# Changing an antibody against a DUF3168 protein

The surface this antibody Fv covers on its target, a DUF3168 domain-containing protein from Actinomycetes, combines several strands, the helices beside them and a glycine-containing loop. All structures and binding outcomes described here are computed, and none has been measured in a laboratory.

Target sequence: MSVQQAATALEDALRHVDGARVYRDPAGAVADPPALLVGPPRLTWEGICGGPTSATFVVYVMAAMDERAVSRLWELVPVVAAAIDEHVRDAVVTEANPGVFDAGGNNLPSYELTVEVAL

Starting antibody: VH: EVQLVESGGGLVQPGGSLRLSCAASGFTFSSYFMNWVRQAPGKGLEWVGEIWASLFGGTTHYAESVKGRFTISRDDSKNSLYLQMNSLKTEDTAVYYCARGSESSFGTVIRYDKDAPWGQGTTVTVSS VL: DIVMTQTPLSLSVTPGQPASISCKSSQSLQIWDDPTFLNWVLQKPGQSPQRLIYEASKRSSGVPDRFSGSGSGTDFTLKISRVEAEDVGVYYCMQNLKLWTFGQGTKLEIK

Residues are numbered sequentially along each chain, without a standard antibody scheme.

## Heavy-chain serine 102 to histidine and light-chain isoleucine 31 to proline

Changing heavy-chain serine 102 to histidine in CDR-H3 and light-chain isoleucine 31 to proline in CDR-L1 gives a poorer predicted binder than the start. Neither antibody can be placed reliably on the target, so contacts cannot explain the difference. The start remains the best design so far.

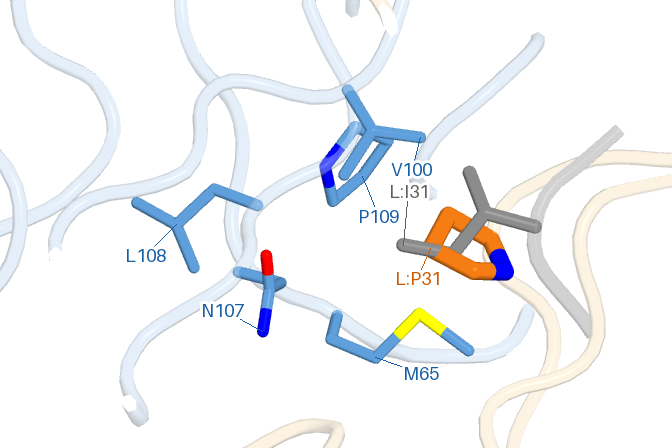
Light-chain isoleucine 31 to proline, with the old side chain gray, the new one orange, and target residues including Met65, Val100 and Pro109 blue. Only one of the repeated predictions is pictured each time, with dashes for its possible hydrogen bonds; the text goes by what most predictions agree on, which may be fewer bonds.

## Heavy-chain phenylalanine 33 to tyrosine and valine 109 to tyrosine

With heavy-chain phenylalanine 33 and valine 109 both changed to tyrosine, the antibody is a better predicted binder. It now has a defined position on the target's loop: Tyr33 in CDR-H1 rests against target Ala103 and Gly104, and Tyr109 in CDR-H3 against target Asp102. Tyrosine's flat ring and polar tip may suit this exposed stretch, though neither change can be credited alone. Both are carried forward.

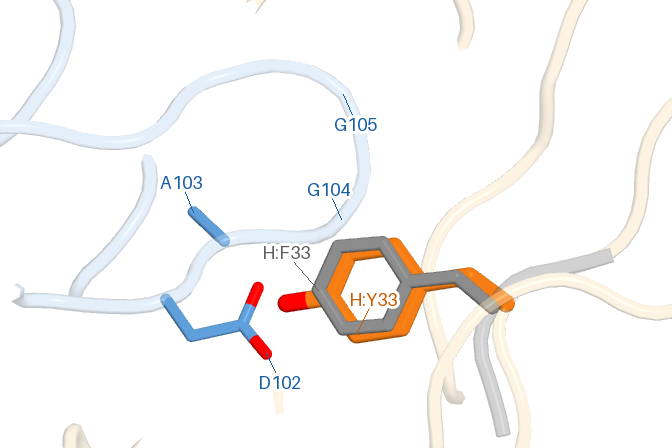
Heavy-chain phenylalanine 33 to tyrosine, beside target Asp102 through Gly105.

## Heavy-chain phenylalanine 106 to valine and light-chain leucine 97 to asparagine

Changing heavy-chain phenylalanine 106 to valine and light-chain leucine 97 to asparagine makes a far poorer predicted binder than the best design so far, with no dependable placement. Phe106 in CDR-H3 normally meets target Pro26, Leu37, Gly39, Pro40 and Tyr60, a largely nonpolar patch that valine may be too short to fill. Leu97 in CDR-L3 hydrogen-bonds through its backbone to target Asn107. Either change could be responsible, and both are dropped.

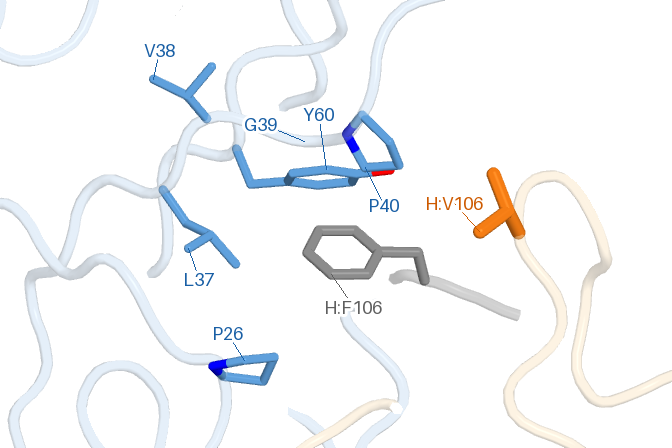
Heavy-chain phenylalanine 106 to valine, overlaid on the earlier pose near target Pro26, Leu37 and Tyr60.

## Heavy-chain tryptophan 52 to tyrosine

Heavy-chain tryptophan 52 to tyrosine, in CDR-H2, yields a comparable predicted binder. Tryptophan touches target Pro26, Ala27 and Ala103. Tyrosine keeps both alanines, trades Pro26 for Gly104 and hydrogen-bonds to the Ala103 backbone. The gains and losses appear to balance, and tryptophan stays.

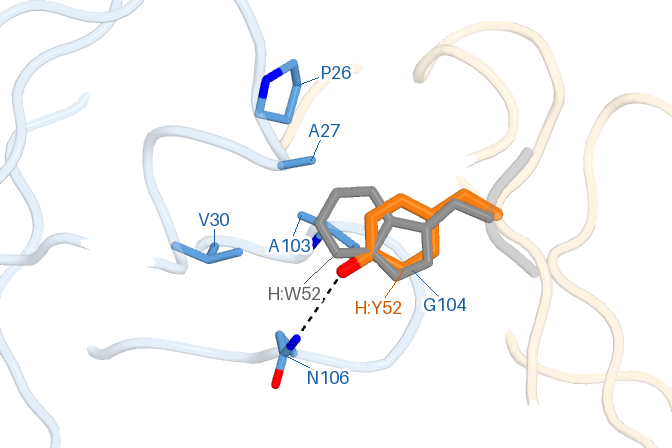
Heavy-chain tryptophan 52 to tyrosine, with target Pro26, Ala27, Ala103 and Gly104.

## Heavy-chain glycine 107 to tryptophan

The design changing heavy-chain glycine 107 to tryptophan is a poorer predicted binder and is set aside. This CDR-H3 glycine makes a backbone-to-backbone hydrogen bond with target Asp102, whereas the variant's position is uncertain. Such a close approach of two backbones probably leaves little room for a large ring.

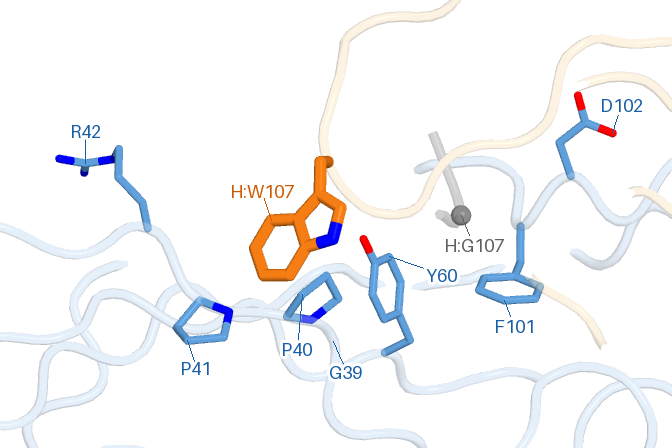
Heavy-chain glycine 107 to tryptophan, overlaid on the earlier pose near target Tyr60, Phe101 and Asp102.

## Heavy-chain glutamate 103 to glycine and light-chain tryptophan 32 to serine

Together, heavy-chain glutamate 103 to glycine and light-chain tryptophan 32 to serine produce a far poorer predicted binder that no longer docks convincingly. Glu103 in CDR-H3 only grazes target Asp102. Trp32 in CDR-L1 lies against target Val70, Leu73, Pro98, Gly99 and Tyr111 and hydrogen-bonds to the Gly99 backbone. Losing the ring seems the likelier cause, although this pair cannot establish that. Neither change is kept.

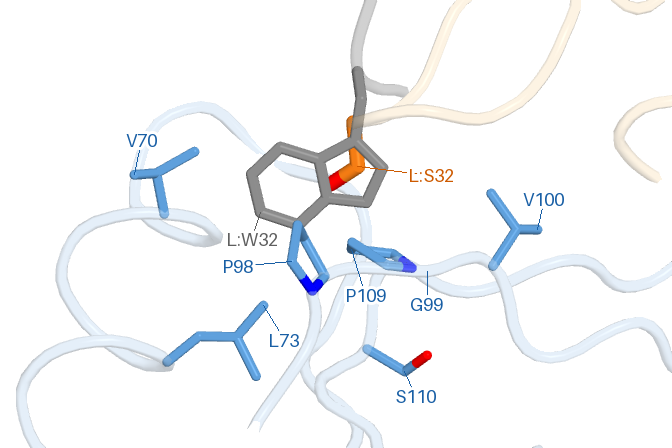
Light-chain tryptophan 32 to serine, overlaid on the earlier pose near target Val70, Leu73 and Pro98.

## Heavy-chain tyrosine 33 to leucine

Changing heavy-chain tyrosine 33 to leucine gives a poorer predicted binder. Leucine still reaches target Gly104 but loses Ala103, suggesting that a shorter, branched side chain covers this loop less well than tyrosine does. Tyr33 stays.

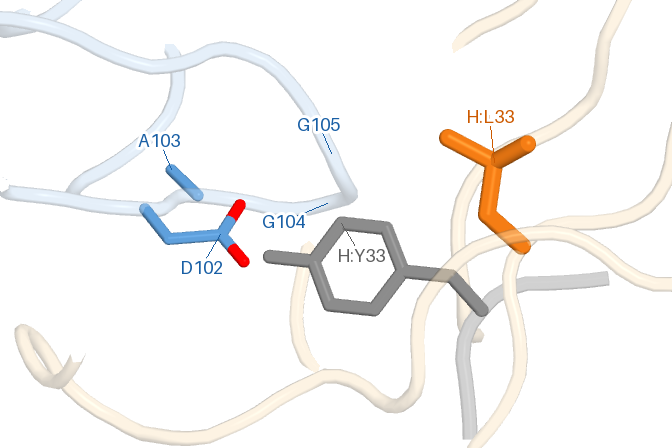
Heavy-chain tyrosine 33 to leucine, beside target Asp102 through Gly105.

## Light-chain leucine 97 to tyrosine

With light-chain leucine 97 changed to tyrosine, the antibody is a far poorer predicted binder and has no reliable placement. Leucine's bonds to target Asn107 use its backbone, which tyrosine also has, so the contacts do not directly explain the loss. The larger ring might push CDR-L3 out of position. Leucine is retained.

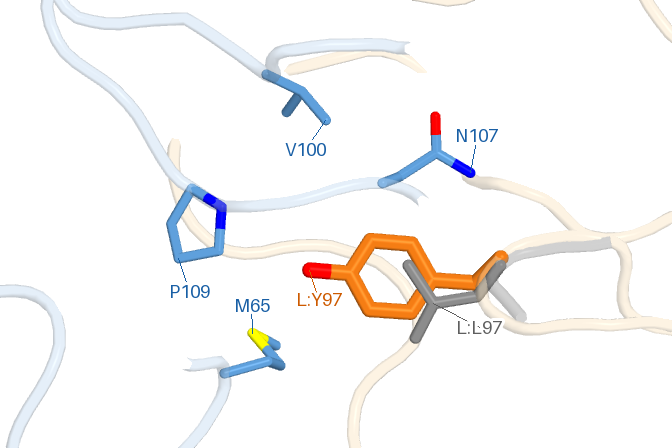
Light-chain leucine 97 to tyrosine, with target Met65, Val100, Asn107 and Pro109.

## Light-chain tryptophan 32 to glycine

Light-chain tryptophan 32 to glycine makes a far poorer predicted binder. Glycine can neither span the target's helix and strands, from Val70 and Leu73 to Pro98 and Tyr111, nor offer a side-chain hydrogen bond, and the model finds no convincing docked position. Removing this side chain alone is enough for a large loss, which supports the reading of the earlier serine design. Tryptophan stays.

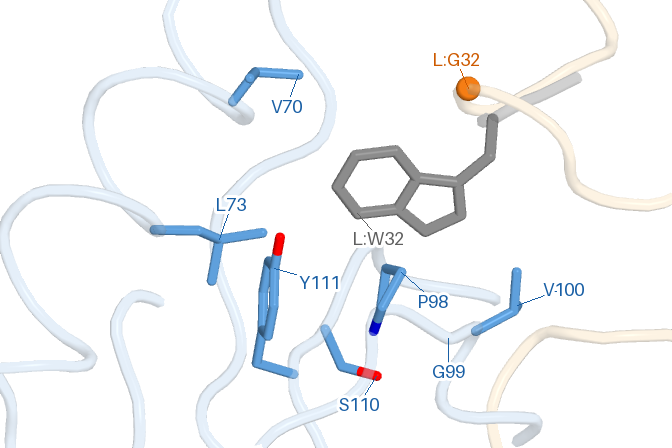
Light-chain tryptophan 32 to glycine, overlaid on the earlier pose near target Val70, Leu73, Gly99 and Tyr111.

## Heavy-chain threonine 59 to lysine

Changing heavy-chain threonine 59 to lysine in CDR-H2 results in a poorer predicted binder. Threonine just brushes target Ala27, while lysine lies against it and hydrogen-bonds to its backbone. Elsewhere, however, heavy-chain Tyr109 loses its packing against target Asp102. The local gain may come at the expense of the wider fit, and the change is dropped.

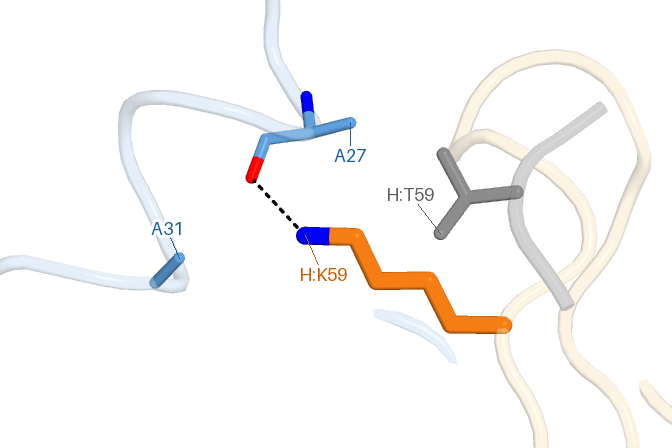
Heavy-chain threonine 59 to lysine, near target Ala27 and Ala31.

## Light-chain isoleucine 31 to tryptophan and asparagine 96 to serine

The design combining light-chain isoleucine 31 to tryptophan with asparagine 96 to serine is a far poorer predicted binder, with an unresolved position. Ile31 fits among target Met65, Val100, Asn107, Leu108 and Pro109, and the backbone of Asn96 in CDR-L3 bonds to target Asn107. Tryptophan might crowd the first site, or serine might reshape the loop at the second. Their effects cannot be separated, and neither is kept.

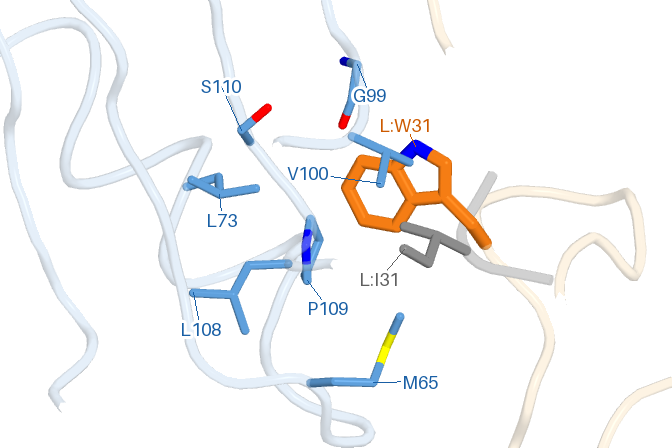
Light-chain isoleucine 31 to tryptophan, with target Met65, Val100, Leu108 and Pro109.

## Heavy-chain tyrosine 112 to glycine

Heavy-chain tyrosine 112 to glycine leaves predicted binding about the same. Neither residue keeps a consistent contact with the target from this CDR-H3 position, which probably explains why removing a whole ring matters so little. The best design so far keeps its tyrosine.

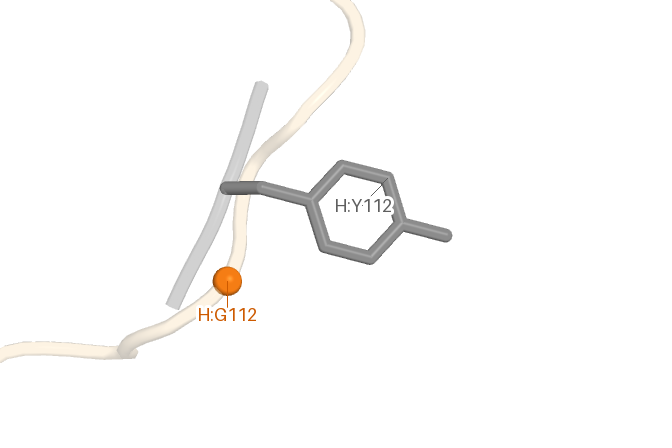
Heavy-chain tyrosine 112 to glycine, with no target residue near enough to draw.

## Heavy-chain phenylalanine 56 to lysine

With heavy-chain phenylalanine 56 changed to lysine in CDR-H2, the design is a better predicted binder. Phenylalanine touches only target Pro26. Lysine preserves that contact and adds a salt bridge to target Asp102 and a hydrogen bond to its backbone. Heavy-chain Tyr33 also gains packing and a hydrogen bond with Asp102. Lysine seems to suit both neighbors, offering a hydrocarbon stem to the proline and a positive tip to the aspartate. The change is carried forward.

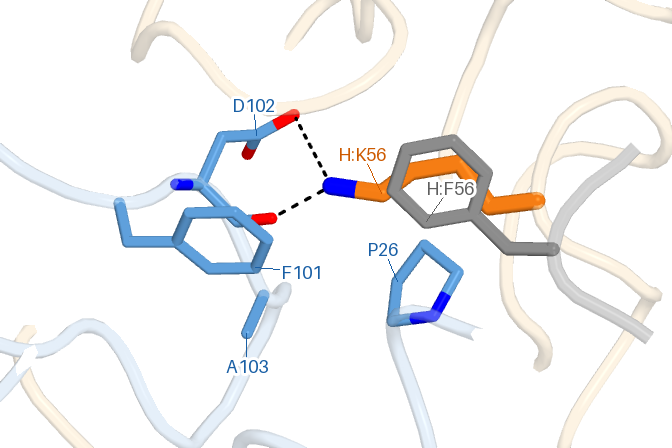
Heavy-chain phenylalanine 56 to lysine, with target Pro26, Phe101, Asp102 and Ala103.

## Heavy-chain threonine 108 to methionine

Changing heavy-chain threonine 108 to methionine in CDR-H3 gives a better predicted binder than the Lys56 design. Threonine touches and hydrogen-bonds to target Glu112. Methionine gives up that bond but reaches across target Tyr60, Gly99, Val100, Phe101, Ser110 and Glu112. Meanwhile, light-chain Ile31 loses contact with target Leu108, and light-chain Phe37 with target Asn107. Covering the strands with a long, flexible, nonpolar side chain apparently outweighs these losses, and the change is kept.

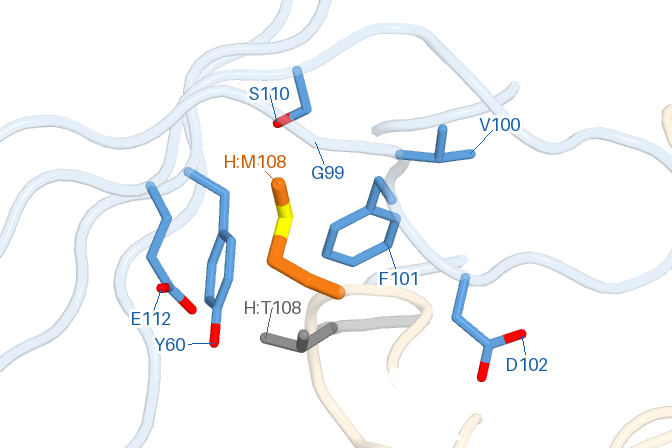
Heavy-chain threonine 108 to methionine, with target Tyr60, Phe101, Ser110 and Glu112.

## The resulting antibody

The best design overall carries four heavy-chain changes: phenylalanine 33 to tyrosine, phenylalanine 56 to lysine, threonine 108 to methionine and valine 109 to tyrosine. It is a far better predicted binder than the start, although its interface is modelled with only moderate confidence.

Final antibody: VH: EVQLVESGGGLVQPGGSLRLSCAASGFTFSSYYMNWVRQAPGKGLEWVGEIWASLKGGTTHYAESVKGRFTISRDDSKNSLYLQMNSLKTEDTAVYYCARGSESSFGMYIRYDKDAPWGQGTTVTVSS VL: DIVMTQTPLSLSVTPGQPASISCKSSQSLQIWDDPTFLNWVLQKPGQSPQRLIYEASKRSSGVPDRFSGSGSGTDFTLKISRVEAEDVGVYYCMQNLKLWTFGQGTKLEIK

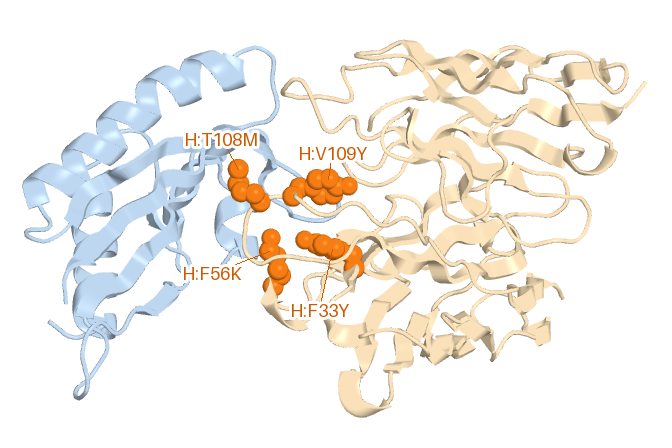
The whole final complex, with the target pale blue, the antibody pale orange and the changed side chains as orange spheres.

## What this target wants from a binder

The predictions favor polar partners around target Asp102. In the heavy chain, these include a positively charged lysine at 56 and a tyrosine at 33, supported by hydrogen bonds from Ser104, Ser105 and Gly107. Heavy-chain Tyr109 lies against target Val100 and Asp102, though its contribution is never tested alone. At heavy-chain 52, tryptophan and tyrosine serve about equally.

On the helices and strands, they favor substantial nonpolar side chains, most clearly light-chain Trp32 and heavy-chain Met108. Heavy-chain Phe106 and light-chain Ile31 also occupy largely nonpolar patches, but are changed only alongside other residues.

The predictions disfavor stripping the ring from light-chain 32, putting leucine at heavy-chain 33, and adding bulky rings at heavy-chain Gly107 or light-chain Leu97, where the backbone bonds to the target. They also disfavor lysine at heavy-chain 59, whose new hydrogen bond comes with a lost contact at target Asp102.